The target is a DUF7344 domain-containing protein from Haloterrigena.

Target sequence: MTECPIVNRNDVEVCSCTAGNVLRLLSNARRRTVVSVLERSERDSMDVDRLVSTLADEHTDMSAETWKMELHHRHLPALEDGDVIEYDSRSGTVRYYRCKLIADVLAAVEANCSRR

Starting minibinder: PPGRKLTPAEMDELLRELPPAIERFKERFRALVAEIRRRTGDPYDERVRLFEKEFRRMMGRFFEERIASRPDIAAGYDSLYEYLKARLAAELLN

Predicted structure:
């Protein structure tokens, strides 16, 4: 399990598991959904196509095409800028850096927020 | 029974507003610790009392202002308040 600080693929030490970073990244309901899927995965890496299909299957109010568009234009860039994921466009793979604070905030949101 | 849950839009707004409020609190707390350190040293018990007092004053006010306008979601705010208090205490008092 990767914790802070981490050494990313560019050999730079980063710490993404801070309250400010995590709260900012999770201030979008659809991004919380994306991160929730990543958190539930037993692997640290996931194909973007599998991520899209999982999101679409669980949230039928949005099409897979809409999820794919938002993922690539909003969510993956934001999560990568926050050092929570690394996206490899050549392989189509997302590497997720687990952080207890993300898991804890998601649980607190689940307890206090409706699904709609 | 507890009040209703926040909608996703209400939660987005809260999570968006929290980081700057947290930074204002941290800045204030660090300034007060520096002041106390200059006058009396920096005993742990005084830092804890200072943290609890200033967190309640600043972050408590942040949540109370939002509860006053939305009393039907007060329980959700109270839960997030206590969670945030514990996390910031762990960060700032170690």
């Amino acid at each position: 399990m990767t914790e802070c600080p981490i050494v990313n693929r560019n050999d730079v030490e980063v710490c993404s598991c801070t309250a400010g970073n995590v709260l900012r990244l999770l201030s979008n309901a659809r991004r919380r959904t994306v991160v929730s899927v990543l958190e539930r995965s037993e692997r640290d890496s996931m194909d973007v196509d599998r991520l899209v299909s999982t999101l679409a299957d669980e949230h039928t109010d949005m099409s897979a095409e809409t999820w794919k568009m938002e993922l690539h234009h909003r969510h993956l860039p934001a999560l990568e800028d926050g050092d929570v994921i690394e996206y490899d466009s050549r392989s189509g793979t997302v590497r997720y850096y687990r952080c207890k604070l993300i898991a804890d905030v998601l649980a607190a949101v689940e307890a206090n927020c409706s699904r709609r | 029974p507890p009040g209703r849950k926040l909608t996703p839009a209400e939660m987005d707004e809260l999570l968006r507003e929290l980081p700057p409020a947290i930074e204002r609190f941290k800045e204030r707390f660090r300034a007060l610790v520096a002041e106390i350190r200059r006058r009396t040293g920096d005993p742990y018990d005084e830092r804890v009392r200072l943290f609890e007092k200033e967190f309640r004053r600043m972050m408590g006010r942040f949540f109370e202002e939002r509860i006053a306008s939305r009393p039907d979601i007060a329980a959700g705010y109270d839960s997030l308040y206590e969670y945030l208090k514990a996390r910031l205490a762990a960060e700032l008092l170690n």

Nothing here rests on a measurement: the structures and the effects on binding are all predictions.

After L6D, the binder was predicted to bind far more loosely. L6 sat in the loop before the binder's first helix, where its backbone hydrogen-bonded to the target's N112 and S114. With aspartate there, the complex had no reliable placement. Aspartate offers the same backbone groups, so perhaps the leucine side chain helped hold the loop in shape. The starting design remained the baseline.

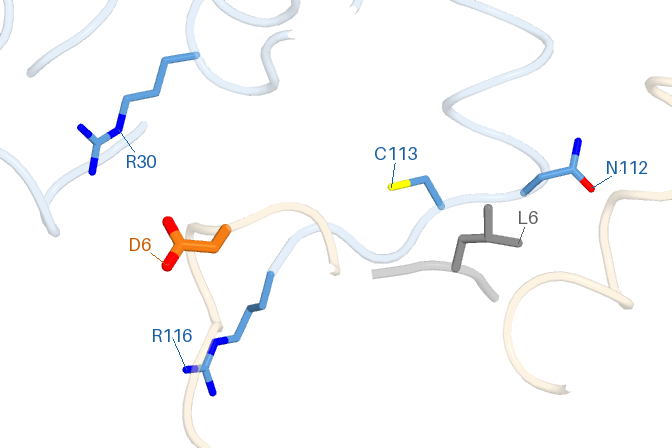
L6D laid onto the baseline's pose, with the old side chain in gray, the new one in orange, and the target's R30, N112, C113 and R116 in blue. In every panel, a dashed line is a polar contact in that particular model; the text follows the consensus of the predictions, so the two can differ.

The next mutant carried L80I, and binding to the target rose, per the model. In the binder's third helix, L80 had grazed the target's A108 and N112, and isoleucine grazed only N112. The new contacts came nearby: the binder's S79 gained a hydrogen bond to N112, and its Y83 settled against the target's V105. Isoleucine branches closer to the backbone than leucine does, which may have adjusted how the helix lay on the target. This mutant became the baseline.

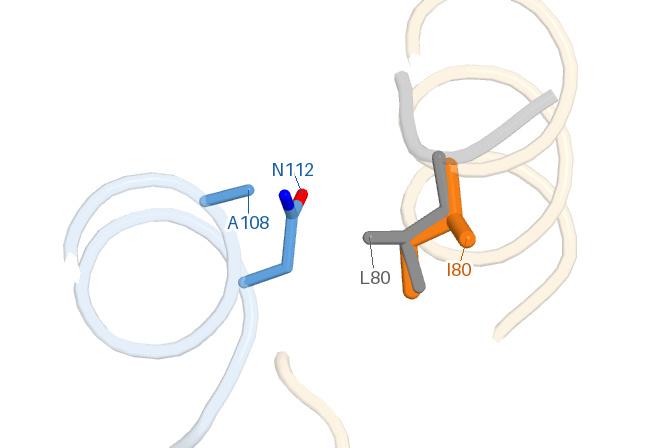
L80I beside the target's A108 and N112.

D12Y made the binder, by prediction, a looser one than the baseline. From the first helix, D12 had rested against the target's S27 and N28, hydrogen-bonded to the backbone of A29, and formed a salt bridge with R32. Tyrosine kept no lasting contact, and the binder moved to a different pose. A short, negatively charged side chain can serve both a backbone NH and an arginine, which a large neutral ring would struggle to do. The edit was dropped.

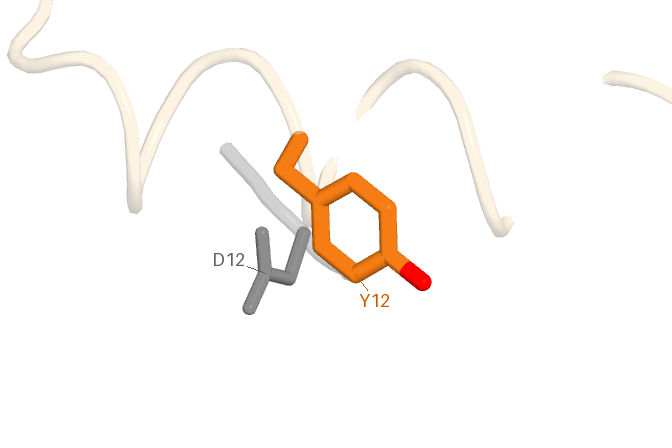
D12Y, with the old binder laid onto the new pose and no target residue near enough to draw.

One would expect the mutant combining P8Y and M11F to bind the target far more weakly than the baseline. Both positions lay in the first helix, P8 against the target's C113 and R116, and M11 among its R32, V109, N112 and C113. With both made aromatic, no dependable complex emerged. Rigid rings may have fitted poorly where a compact proline and a flexible methionine had been, though the two effects could not be separated. Neither edit was kept.

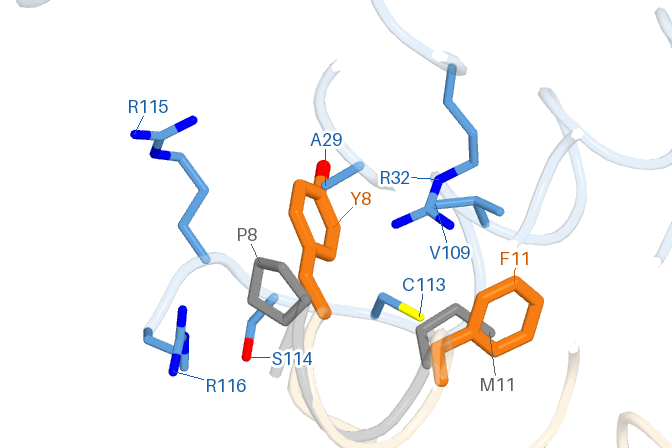
P8Y and M11F, with target residues including R32, V109, C113 and R116.

For M11A with R16Y, the model expected binding to fall sharply. Alanine removed most of the side chain that had reached the target's R32, V109, N112 and C113, whereas R16, further along the first helix, had only brushed the target's S27. The mutant could not be placed with any certainty. Losing methionine's packing seemed the likelier cause, but the new tyrosine could have contributed. The baseline stood.

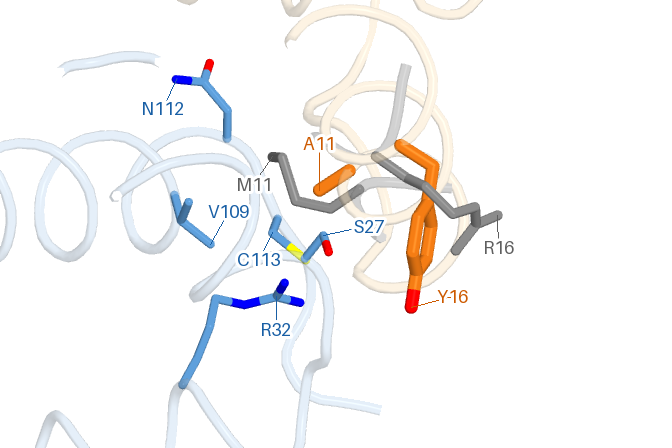
M11A and R16Y laid onto the baseline's pose, near the target's S27, R32, V109, N112 and C113.

D12K was flagged for a predicted loss of affinity. The edit reversed the charge facing the target's R32. The salt bridge went, along with the hydrogen bond to A29 and the packing on S27 and N28, and the binder sat differently, with the lysine making no consistent contact. As with tyrosine, the simplest reading was that the site needed what the carboxylate supplied. Aspartate stayed.

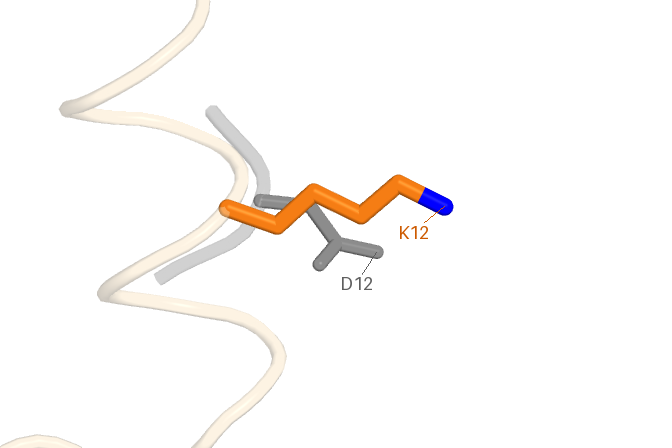
D12K, with the old binder laid onto the new pose and no target residue within drawing range.

After Y83A, the binder was predicted to bind about as before. The tyrosine, in the third helix, had lain against the target's D104 and V105, and alanine only skimmed L101 and D104. Elsewhere, the binder's G76 gained a backbone hydrogen bond to the target's N112, L84 met the target's L23, and L88 met its A19, while the binder's P19 lost contact with R24. These shifts may have offset the missing ring. The baseline did not change.

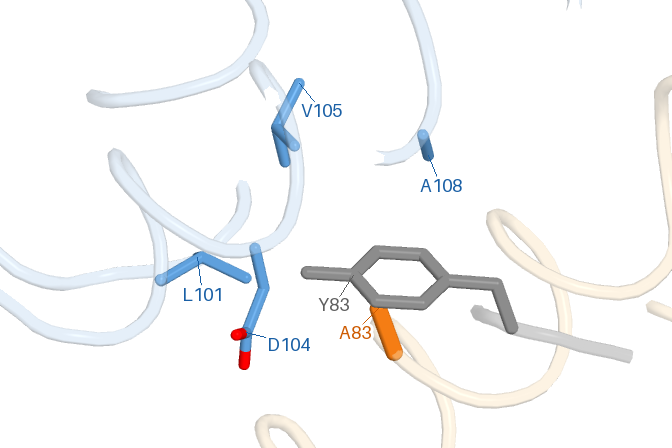
Y83A opposite the target's L101, D104, V105 and A108.

With S79Y, binding to the target held roughly steady, per the model. Serine's hydrogen bond from the third helix to the target's N112 gave way to tyrosine packing against A108 and N112. That looked like an even trade, suggesting room for either a small polar group or a ring. The edit was not carried forward.

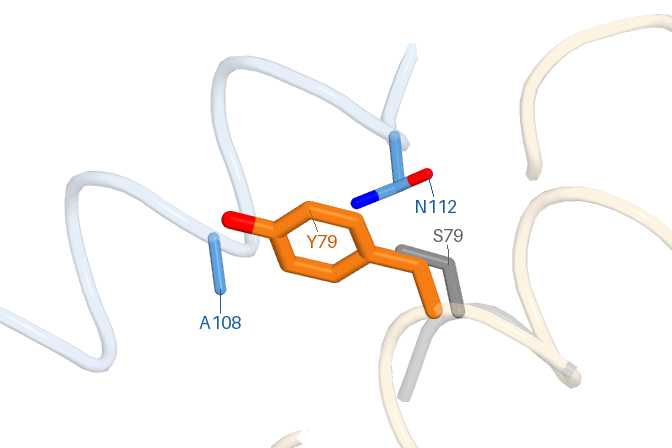
S79Y next to the target's A108 and N112.

K5S and L15I together were predicted to make the binder far looser than the baseline. K5, in the opening loop, had lain along the target's N112, C113 and S114, and L15, in the first helix, against its L26 and S27. The pose changed, and neither replacement stayed in touch with the target. Serine lacks lysine's reach and isoleucine has a different shape from leucine, so either or both could have been responsible. Both were discarded.

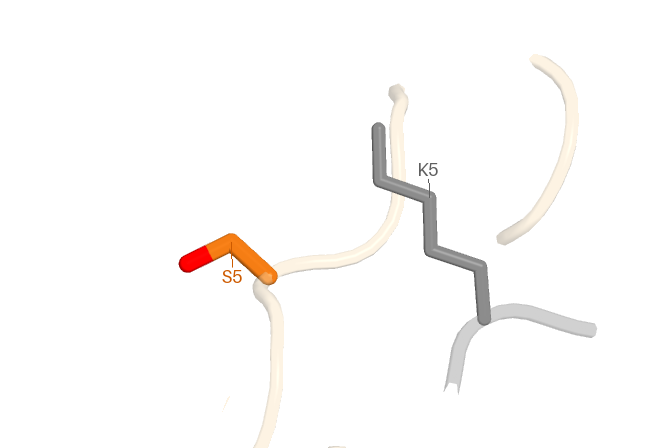
K5S, with the old binder laid onto the new pose and no target residue close enough to show.

One would expect the L15K mutant to bind much more weakly than the baseline. The edit put a charge where leucine had met the target's L26 and S27, and no trustworthy pose resulted. Lysine has the length, but it probably could not replace a branched, nonpolar tip at a partly hydrophobic site. Leucine was retained.

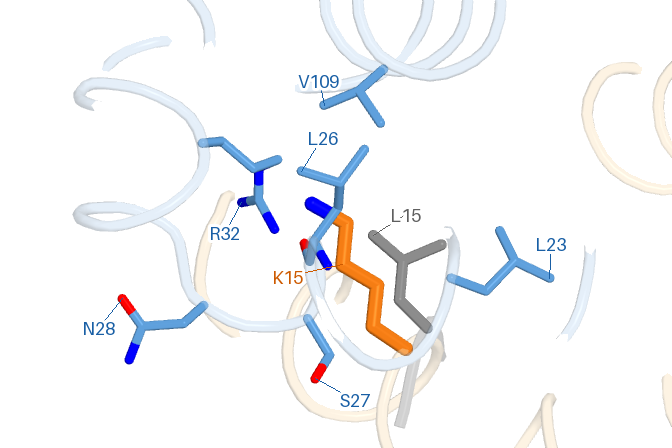
L15K laid onto the baseline's pose, with target residues including L23, L26, S27 and R32.

For P8V, the model expected binding to hold about level. Proline's packing against the target's C113 and R116 became a light touch spread over A29, R32, C113, S114 and R116, and the binder's Y83 lost its contact with V105. Another small nonpolar residue apparently served about as well at this end of the first helix. The baseline kept its proline.

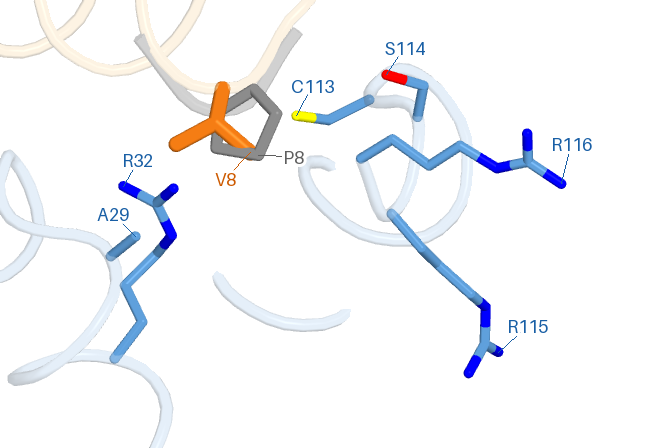
P8V among target residues including A29, R32, C113, S114 and R116.

L15A drew a flag for a large predicted loss of affinity. The contacts with the target's L26 and S27 disappeared, and the binder adopted another pose. Alanine is uncharged and comfortable in a helix, so the missing bulk was the probable cause. Taken with lysine, this suggested that position 15 needed both size and nonpolar character. The edit was set aside.

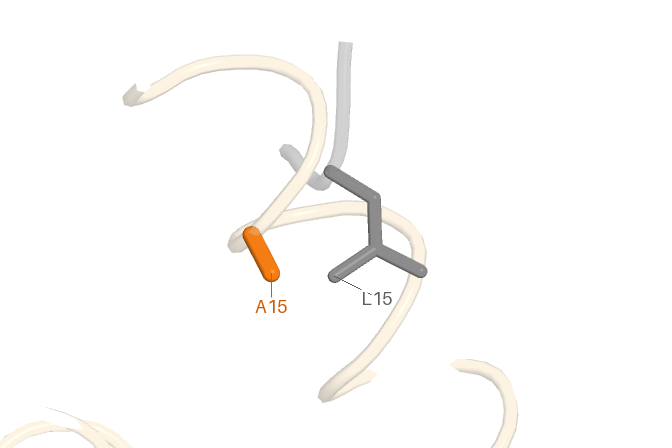
L15A, with the old binder laid onto the new pose and no target residue near enough to appear.

After L88V, predicted binding was much as before. L88, late in the third helix, had only just reached the target's A19, and the shorter valine made no regular contact. In this baseline there was presumably little to lose. Leucine remained.

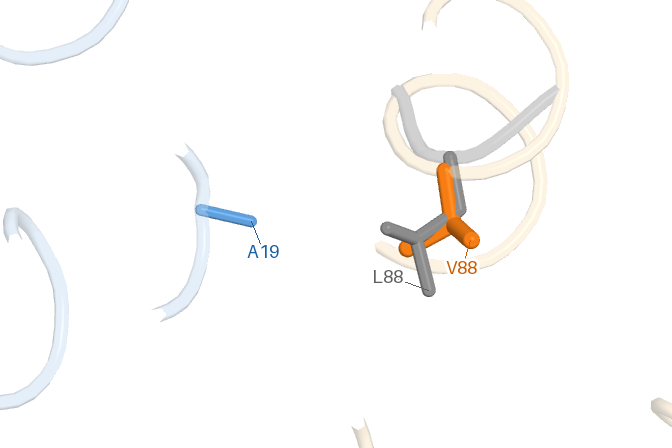
L88V near the target's A19.

The next mutant paired K5P with R47Y, and binding dropped, per the model. Proline in the opening loop still lay against the target's C113 and S114 but gave up lysine's contact with N112, and the binder's Y83 came away from V105. Position 47, in the second helix, had no stable contact with the target as either residue. The shorter, stiffer loop residue was a plausible cause, although an indirect effect of R47Y could not be excluded. Neither edit was adopted.

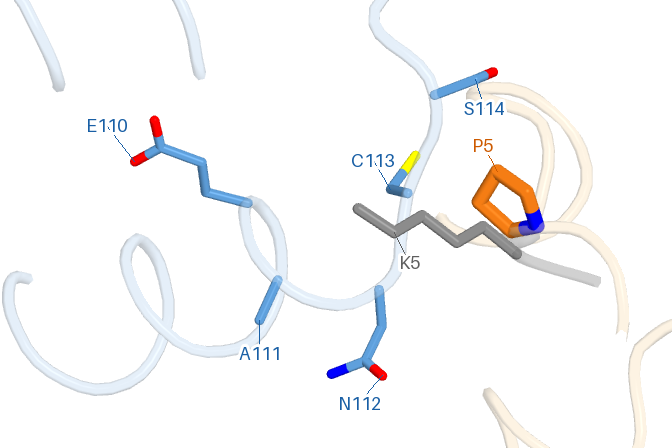
K5P beside the target's stretch from E110 to S114.

Y83S and R87P together were predicted to make the binder far tighter than the baseline. In the third helix, tyrosine's packing against the target's D104 and V105 became a faint touch of serine on A108, while proline kept arginine's contact with L101. Around them, the binder's I80 came to rest on the target's A108, L84 on L23, and L88 on A19.

Removing two large side chains, and perhaps bending the helix with proline, may have seated these nonpolar residues better. Yet Y83A had produced the same L84 and L88 contacts with no predicted gain, so those alone did not explain the result. Neither edit was tested by itself, and the credit belonged to the pair. This mutant became the baseline.

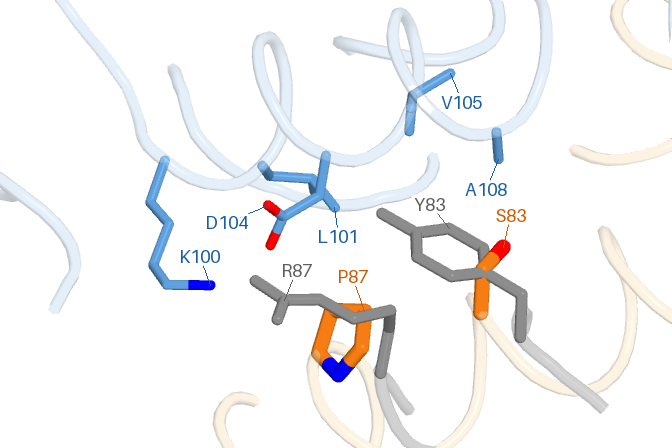
Y83S and R87P facing the target's K100, L101, D104, V105 and A108.

One would expect the mutant with S79A and L84P to bind far more weakly than this baseline. Alanine removed the hydroxyl that had bonded to the target's N112, and proline replaced the leucine resting on its L23. No convincing pose was found. A further proline so near P87 may have disrupted the third helix, but the lost contacts could also have mattered, and the edits were not separated. Both were left behind.

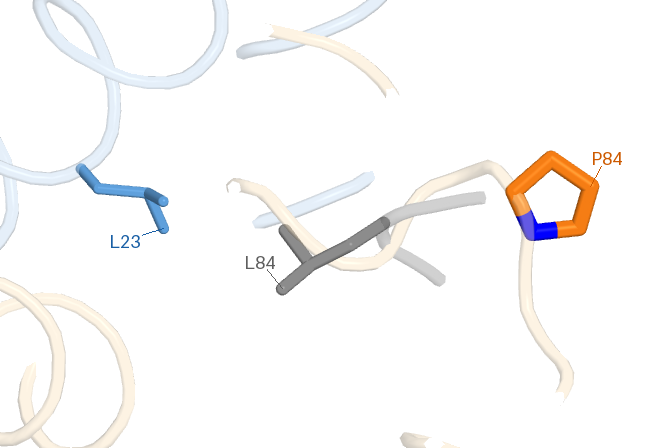
L84P laid onto the baseline's pose, beside the target's L23.

For M11S with D12H, the model expected a steep fall in binding. The pair gave up methionine's packing among the target's R32, V109, N112 and C113, along with aspartate's salt bridge to R32 and hydrogen bond to A29. The binder shifted pose, and neither new residue held a contact. This agreed with the earlier losses at position 12, though each edit's share was unknown. The baseline was unchanged.

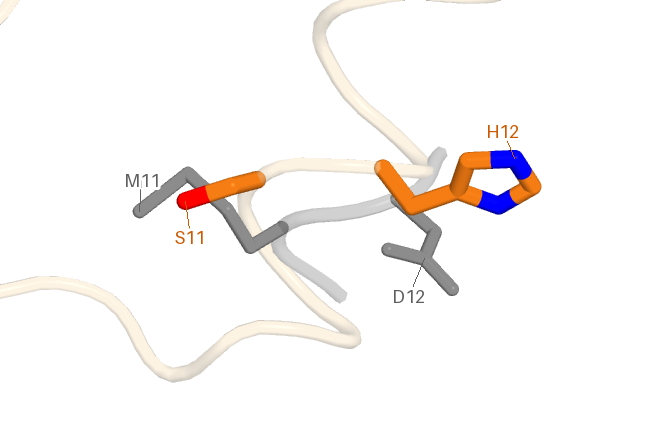
D12H and M11S, with the old binder laid onto the new pose and no target residue close enough to include.

L6V was flagged for a large drop in predicted affinity. Valine kept the backbone-to-backbone hydrogen bonds with the target's N112 and S114 but lost an additional hydrogen bond to S114. Further off, the binder's M11 lost contact with N112, and its P19 with G20 and R24, while S79 gained one with A108. Together with L6D, this suggested that leucine's particular shape helped position the loop and the helix after it, and that being nonpolar was not enough. The edit was not kept.

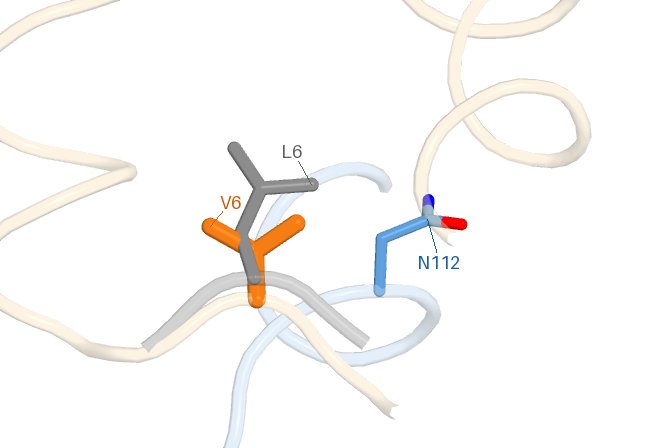
L6V alongside the target's N112.

The best design overall carried L80I, Y83S and R87P. It was predicted to bind far better than the start, with a confidently modelled interface.

Final sequence: PPGRKLTPAEMDELLRELPPAIERFKERFRALVAEIRRRTGDPYDERVRLFEKEFRRMMGRFFEERIASRPDIAAGYDSIYESLKAPLAAELLN

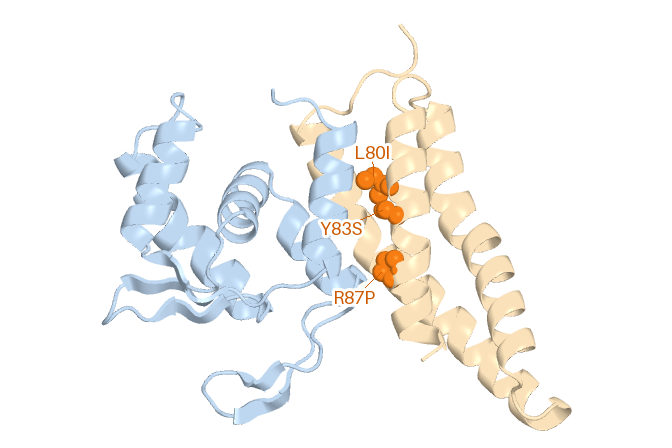
The whole final complex, with the target in pale blue, the binder in pale orange, and the side chains that differ from the start as orange spheres.

What the predictions favored against this target was, first, an intact opening loop and first helix. That meant leucine at binder position 6, its backbone paired with the target's N112 and S114; aspartate at 12, engaging R32 and the backbone of A29; and leucine at 15, against L26 and S27. Position 8 accepted proline or valine. Lysine at 5 and methionine at 11 also looked worth keeping, although they were only ever changed alongside another residue.

The third helix offered the room to improve. There the predictions favored isoleucine at 80, against the target's A108, and serine at 83 together with proline at 87, with L84 and L88 resting on the target's L23 and A19. Position 79 took serine or tyrosine in an earlier baseline. They argued against shortening or charging the leucines at 6 and 15, giving up the negative charge at 12, or combining proline at 84 with alanine at 79.